Q: What is the target?

A: A Rieske domain-containing protein from Chloroflexota, possibly just one domain of it. The binder is a nanobody, numbered sequentially along its chain.

Q: The target sequence is: MTIDVPPVPAPFPAGLAAPGSETGAWTSLLDVEALAPGAMCRVSRGELDLLLAWTDAGIVVTDDRCPHMSAPLSIGMLAGCVVACPLHEGRFDLCSGDPVRMPTTGGLDPDGVYHPTWSPSGGDPKVDPPGKKAEARRLTRVRRIRFYPVRIVAGSTRGNGARGVIEARLPTPAG

The starting nanobody is: DVQLQASGGGSVQAGGSLRLSCVASQNISDLDMLGWYRQVPGSQRERVALIWKEEIAYAGSVEGRFTISRDNAKNSIYLQMNNLKPEDSAVYYCRAGLDRPYWGQGTQVTVSS

The two are predicted to dock like this:
């Protein structure tokens, strides 16, 4: 059975606009038909690699970068509003911007609180040998996700785009 | 376009091993992402293992039992699967590329208890 979920932008998280996005130009990213509910898609524009996700709360656009170590979120898993990072098991809420589970390598949460390493199996976590790499991972801060303003605009009535086009407000390139 | 040909699936008893291979039609050394996914009928395709740049990651359910690797000279991606369990039964798909993903046709793995 196919359910026709209307494409709407998710509520925009207050205070989490991507830098320069609030004054940027509206840019077409993807026909709605190319993104199913519950799915994610990566779209690149200039130097930006963007994540489009159809969450339970609607469509969001963010950077396609894990807030921990920049791994692409688009190759992870989305369940509801929560995306699981593909590398270190971190989980992030795409409807609030907050981490909901810190990465296995630990580090600092957005409020600066330290979280130790952990293992999904409940056993001893993998740890780096002592040295500069171990210190760098311990001090890595997980940031809140930042969002680009989103709108759904009327598209072509021919072929793809009949359900609308996902647009986001992107910062103007320096130039 | 990159074409991917997966092979190496089959039937084994629990505790057994299989090695999946995926041969690419073009050079894979410059691709930014290589991976293996699996799918059980009626479910979404799920990540099993991936290589992104110099990072390797596994699904928690297979960590310690599966090993992803690549051989750039042979344009090949591998998945060594040890200590197989019935819940590992699925069609396994190789993937290459992040921005424009290419998928293999799939190879069936069946693990009997």
């Amino acid at each position: 059975m196919t359910i026709d979920v209307p494409p709407v932008p998710a509520p925009f998280p207050a205070g989490l606009a991507a830098p320069g996005s609030e004054t940027g130009a509206w840019t077409s990213l993807l026909d709605v038909e190319a993104l199913a509910p519950g799915a994610m898609c990566r779209v690149s524009r200039g130097e930006l690699d963007l994540l489009l996700a159809w969450t339970d709360a609607g469509i969001v656009v963010t950077d396609d970068r894990c807030p921990h170590m920049s791994a692409p979120l688009s190759i992870g898993m989305l369940a509801g509003c929560v995306v699981a990072c593909p590398l270190h098991e971190g989980r992030f809420d795409l409807c609030s911007g907050d981490p909901v589970r810190m990465p296995t390598t630990g580090g600092l949460d957005p409020d600066g609180v330290y979280h130790p390493t952990w293992s999904p199996s409940g056993g001893d976590p993998k740890v780096d040998p002592p040295g500069k790499k171990a210190e760098a991972r311990r001090l890595t801060r997980v940031r809140r996700i930042r969002f680009y303003p989103v709108r759904i605009v009327a598209g072509s009535t021919r072929g793809n785009g009949a359900r609308g086009v996902i647009e986001a407000r992107l910062p103007t390139p320096a130039g | 376009d990159v074409q991917l040909q997966a092979s190496g699936g089959g039937s084994v008893q629990a505790g057994g091993s299989l090695r999946l291979s995926c041969v690419a039609s073009q050079n894979i050394s410059d691709l930014d992402m290589l991976g293996w996914y699996r799918q059980v009928p009626g479910s979404q395709r799920e990540r099993v293992a991936l290589i992104w740049k110099e990072e390797i990651a596994y699904a928690g359910s297979v960590e310690g039992r599966f090993t992803i690797s690549r051989d750039n000279a042979k344009n090949s991606i591998y998945l060594q699967m040890n200590n197989l369990k019935p819940e590992d039964s699925a069609v396994y798909y190789c993937r290459a590329g992040l921005d424009r993903p290419y998928w293999g046709q799939g190879t069936q793995v069946t693990v009997s208890s």

Where is the site?

A: Mostly on target loops, including M69 to P72, I75, C85 to E89 and S119 to S121, with strand residues such as R42 and helix residues such as R137. Structures and effects on binding are all computed here, not measured. Each mutant is compared with the parent, the best design so far.

Q: How does the nanobody swap Y58->Q affect the favourability of binding?

A: It is predicted to be unaffected. Tyrosine and glutamine at this CDR2 position both only graze target E89, so the ring seems to contribute little. Y58 stays.

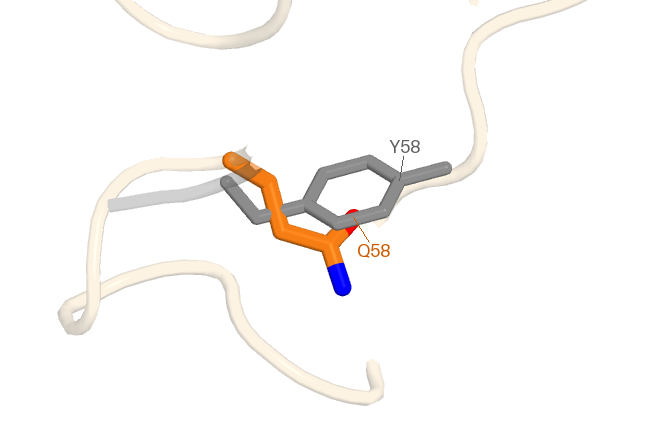
Y58->Q, with the old side chain gray and the new one orange; target residues, blue in these close-ups, are too distant to appear. The close-ups each come from a single predicted structure, whose polar contacts are dashed; the discussion ignores those that don't recur across predictions.

Q: Is A57->V a help, a hindrance, or neither?

A: A predicted hindrance. A57 in CDR2 rests against target L87, whereas the valine mutant has no reliable modelled pose. A branched side chain may be too bulky here, so alanine stays.

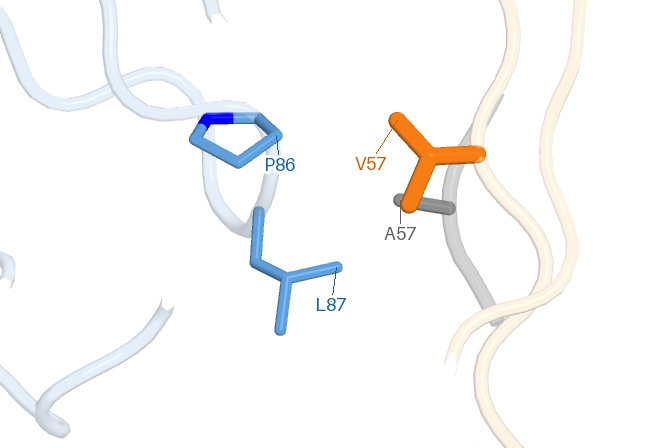
A57->V beside target P86 and L87.

Q: Would L98->F bind more weakly or more strongly than the parent?

A: More weakly, the model suggests. L98 in CDR3 lies against target R42 and P72. With phenylalanine the complex cannot be placed with confidence, so a poorly fitting ring is only a guess. Leucine stays.

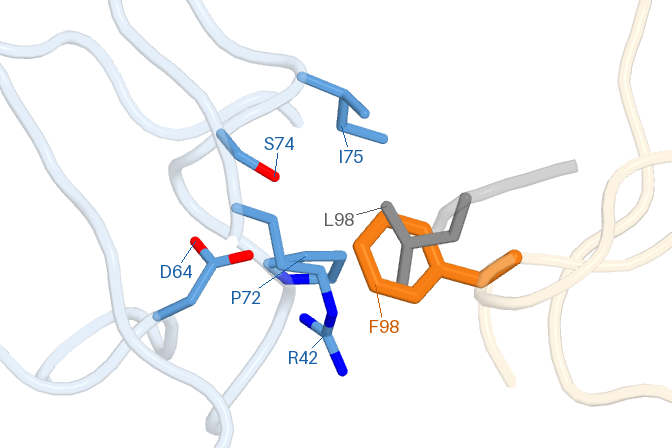
L98->F near target R42, P72 and I75.

Q: Would D99->G be preferred over the parent?

A: No; neither is predicted to bind better. D99 in CDR3 forms a salt bridge with target R42 but sits near the like-charged target D49. Glycine gives up both, and binder L98 gains contact with target I75. These changes may cancel, and D99 stays.

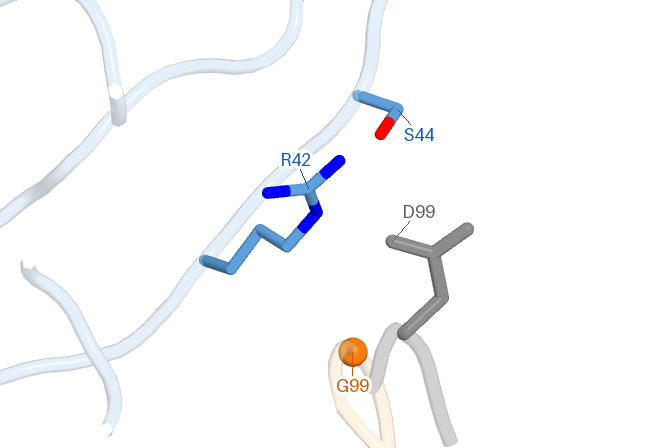
D99->G with target R42 and S44.

Q: Is R95->I favourable or unfavourable?

A: Favourable, by prediction. R95 in CDR3 hardly reaches target I75, while isoleucine packs against it, plausibly a better match for that nonpolar side chain. Binder Y37 gains a hydrogen bond to the I75 backbone, binder R47 a salt bridge with target E89, and binder L50 contact with target P86. Although binder L98 leaves target R42 and P72, this mutant becomes the parent.

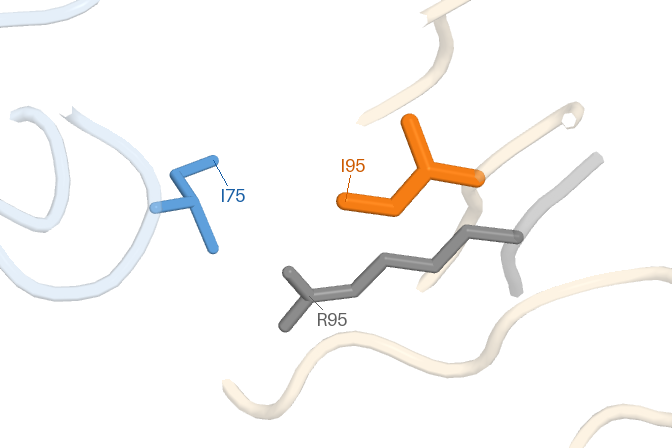
R95->I next to target I75.

Q: What does R100->K do to the favourability of binding?

A: It goes up in the model, and the swap is kept. Both residues at this CDR3 position are positive and only brush target R42, so the contacts don't explain the gain.

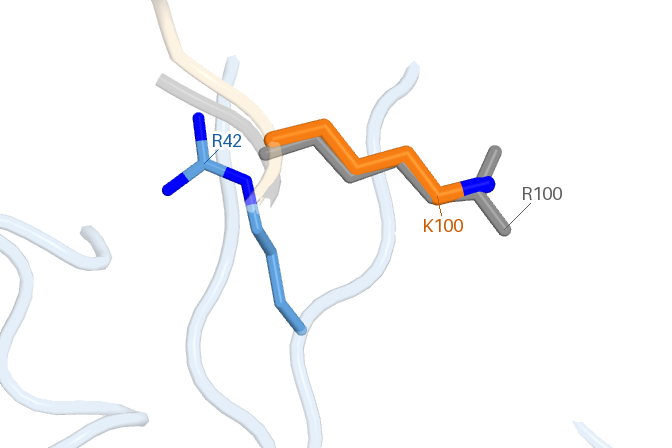
R100->K near target R42.

Q: What is your verdict on D99->N?

A: Neither help nor hindrance, as computed. Asparagine keeps the backbone hydrogen bond to target R42 and replaces the like-charge encounter with target D49 by a hydrogen bond. That looks tidier chemically but brings no clear advantage, so the parent stands.

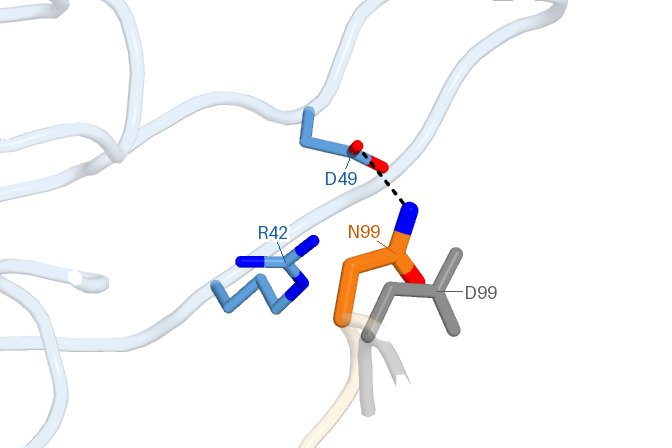
D99->N with target R42 and D49.

Q: Would A57->L bind more weakly or more strongly?

A: Far more weakly, by prediction. Leucine still touches target L87, but binder M33, L50 and W52 lose their contacts with target I75, P86 and S70, respectively. As with valine, extra bulk seems to be the trouble, perhaps wedging the surfaces apart. The swap is dropped.

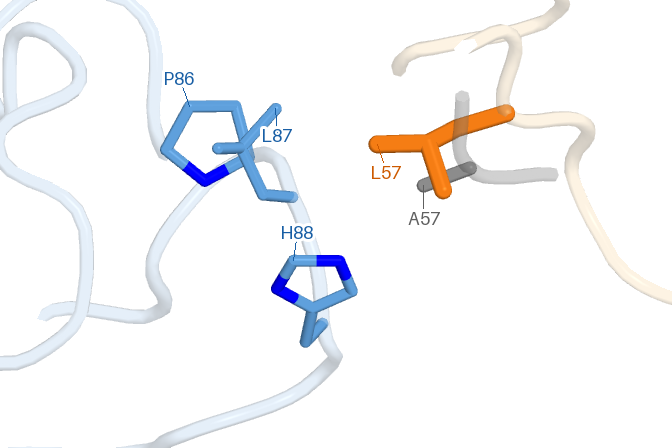
A57->L against target P86, L87 and H88.

Q: Would A59->L be preferred for engaging the target?

A: No; the two are modelled as about equal. Neither residue at this CDR2 position makes lasting contact with the target, so the larger side chain apparently has nothing to grip. The parent is unchanged.

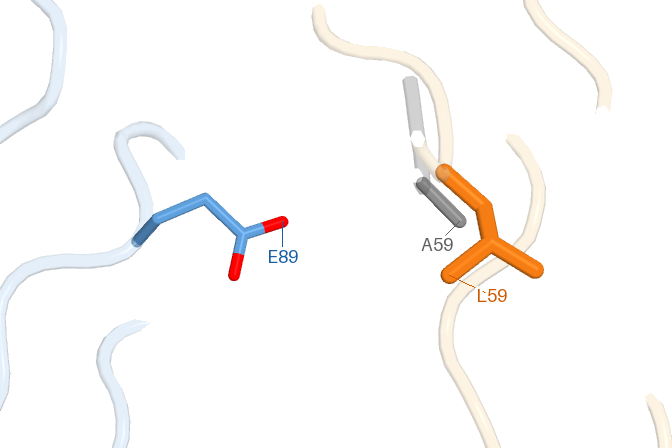
A59->L with target E89.

Q: State whether P101->E is favourable or unfavourable.

A: The prediction is unfavourable. P101 in CDR3 packs against target I75, and so does glutamate. The cost may come from putting a charge beside a nonpolar group, or from losing proline's restraint on the loop. Proline stays.

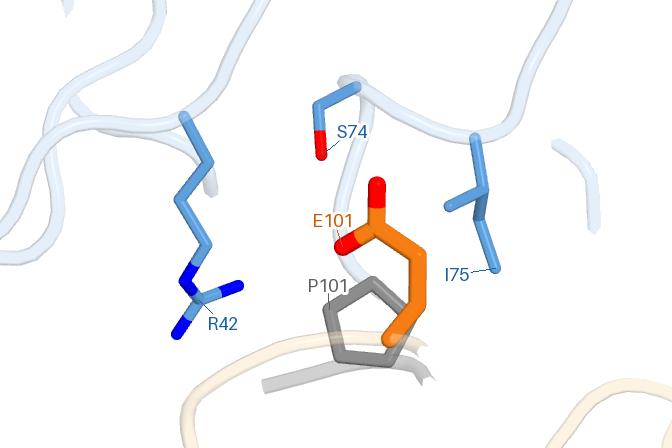
P101->E near target R42, S74 and I75.

Q: How does W52->V/E55->H/D99->E affect binding?

A: Its predicted favourability falls sharply. In CDR2, W52 spans target S70, A71, P72 and L87, while valine reaches only L87. Histidine retains E55's packing on target M69, L87 and H88, but loses its hydrogen bond to H88 and salt bridge with target R137. E99 behaves like D99, and binder W103 gains contact with target I75 as binder M33 loses it. The CDR2 losses are plausible causes, but no single swap can be blamed, and none is kept.

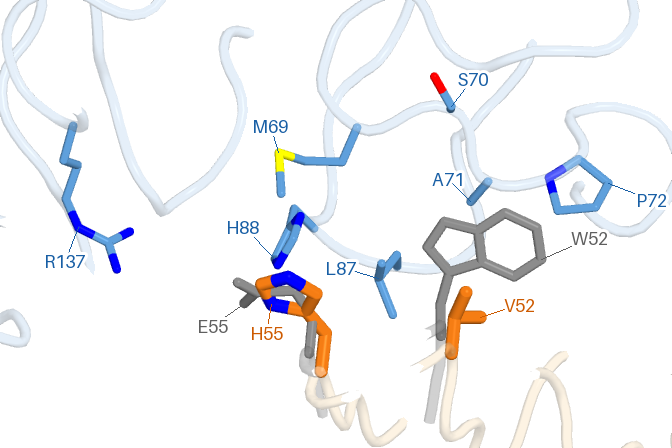
W52->V and E55->H amid target M69 to P72, L87, H88 and R137.

Q: Does P101->D help, hinder, or do neither?

A: It is a large predicted hindrance. Aspartate keeps proline's contact with target I75 and adds a hydrogen bond to target S74. Other contacts shift, with binder L50 gaining target I75 and binder E55 losing target M69. Both acids fare badly here, suggesting that a new hydrogen bond cannot repay the added charge or lost rigidity. Proline stays.

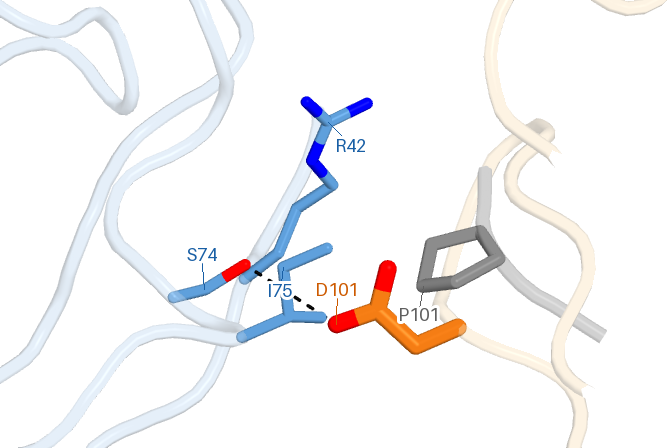
P101->D near target R42, S74 and I75.

Q: Would E55->I be a weaker or a stronger binder than the parent?

A: Weaker, the model indicates. Isoleucine still lies against target L87 and H88, but gives up target M69, the H88 hydrogen bond and the R137 salt bridge. Nonpolar packing apparently cannot replace the carboxylate's partners, so E55 stays.

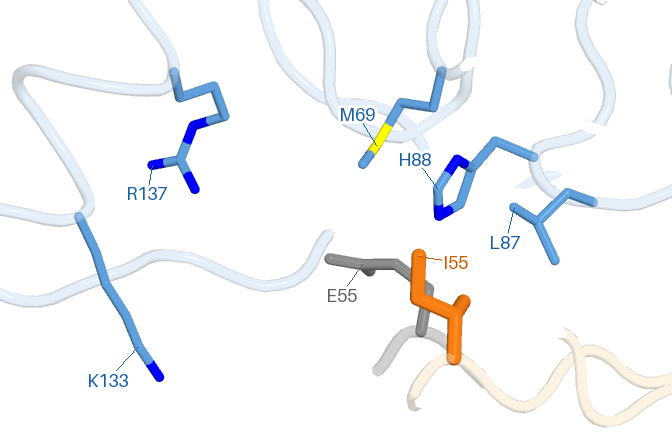
E55->I with target M69, L87, H88 and R137.

Q: Would A57->G be preferred over the parent?

A: Yes, it is predicted to bind better and becomes the parent. Glycine makes less contact with target L87 than alanine does, but the binder's framework residue E63 gains a hydrogen bond to target S119 and packs against target P120. Given valine and leucine, the likely lesson is that less bulk here lets the surrounding surfaces settle together.

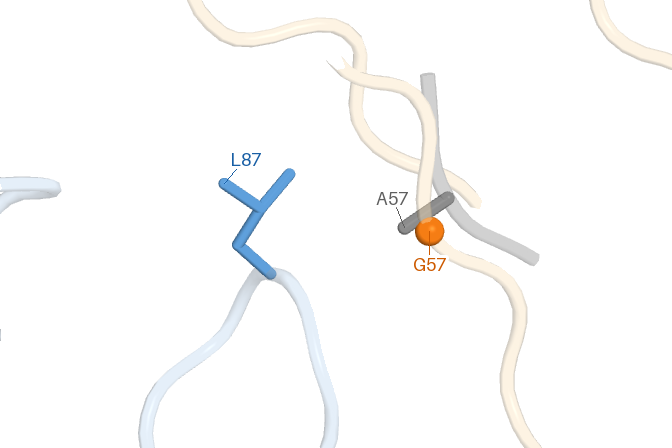
A57->G beside target L87.

Q: Is W52->D favourable or unfavourable?

A: Unfavourable, as modelled. In this parent, tryptophan hydrogen-bonds to the backbone of target M69 and covers target S70, A71, P72 and L87; aspartate keeps only L87. Binder M33 also loses target I75, and binder D99 trades its salt bridge with target R42 for a backbone hydrogen bond. Like valine, aspartate seems too small to cover this patch. W52 stays.

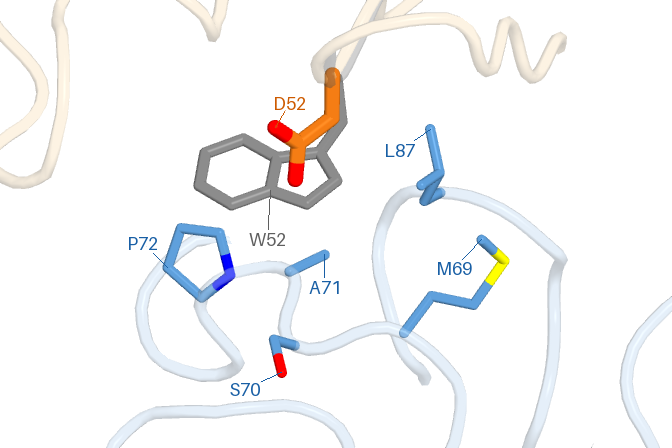
W52->D facing target M69 to P72 and L87.

Q: How does M33->L/A59->P/D99->N affect the favourability of binding?

A: It is predicted to rise, and all three swaps are kept. In CDR1, leucine retains methionine's contact with target I75 but loses target P72. P59 grazes target P120 as well as E89, and N99 hydrogen-bonds to target R42 in place of a salt bridge, without the like charge near target D49. Binder E63 gains packing and a hydrogen bond at target S121, while binder R47 loses a hydrogen bond to the target's L87 backbone. D99->N alone was neutral in an earlier parent, and the credit cannot be assigned here.

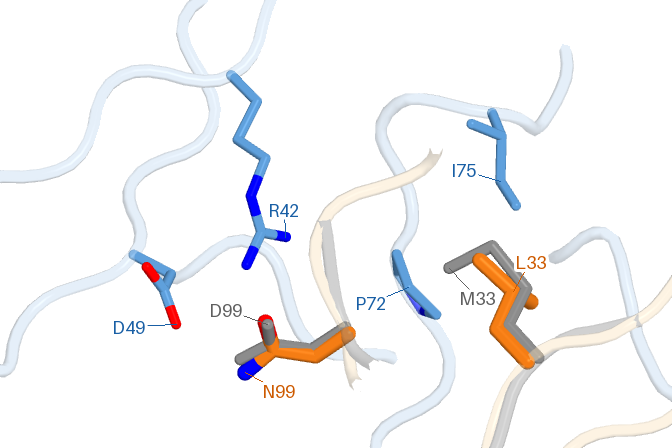
M33->L and D99->N with target R42, D49, P72 and I75.

Q: And your verdict on I56->L?

A: Neither help nor hindrance in the model. Both isomers at this CDR2 position only skim target L87 and H88, so their shape probably matters little. I56 stays.

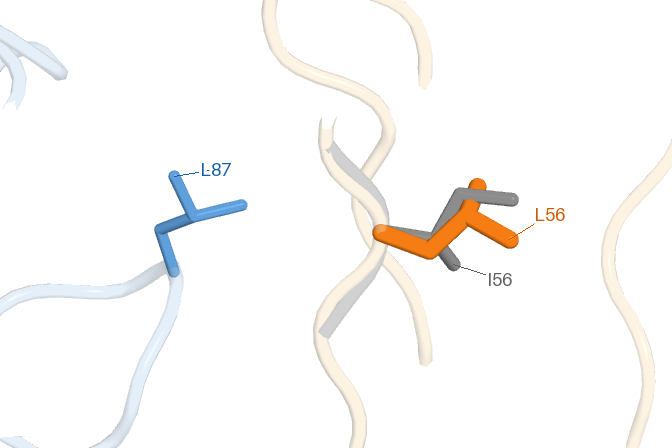
I56->L near target L87.

Q: Which design is best overall?

A: The one carrying M33->L/A57->G/A59->P/R95->I/D99->N/R100->K. It is predicted to bind far better than the starting nanobody, with a confidently modelled interface.

Its sequence is: DVQLQASGGGSVQAGGSLRLSCVASQNISDLDLLGWYRQVPGSQRERVALIWKEEIGYPGSVEGRFTISRDNAKNSIYLQMNNLKPEDSAVYYCIAGLNKPYWGQGTQVTVSS

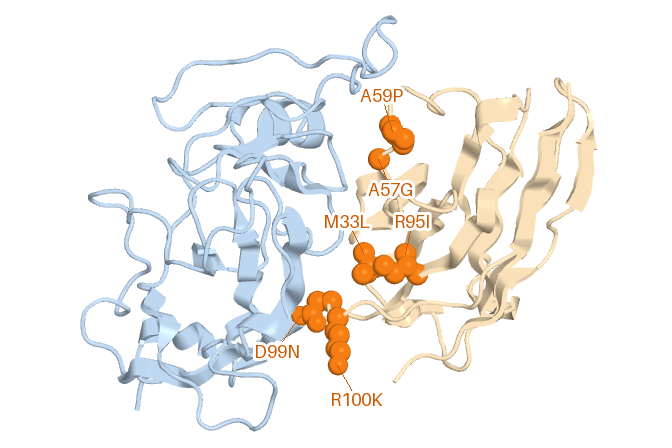
The final complex, with the target pale blue, the binder pale orange and side chains that differ from the start as orange spheres.

Q: What does this target want from a binder?

A: The predictions favour nonpolar company for target I75, supplied by binder L33, I95 and P101, with binder Y37 hydrogen-bonding to its backbone. In CDR2 they favour a broad aromatic at 52 to cover target S70 to P72 and L87, glutamate at 55 to pair with target H88 and R137, and glycine at 57.

Other modelled contacts come from positions never varied: binder R47 and L50 hold the target's P86 to E89 stretch, binder E63 meets target S119 to S121, and binder Q44 touches target M77. Binder position 99, facing target R42, does not appear to need a charge, and lysine is favoured over arginine at 100 for unclear reasons.

The predictions argue against bulk at binder position 57, phenylalanine at 98, acids at 101, a small side chain at 52 and a purely nonpolar one at 55.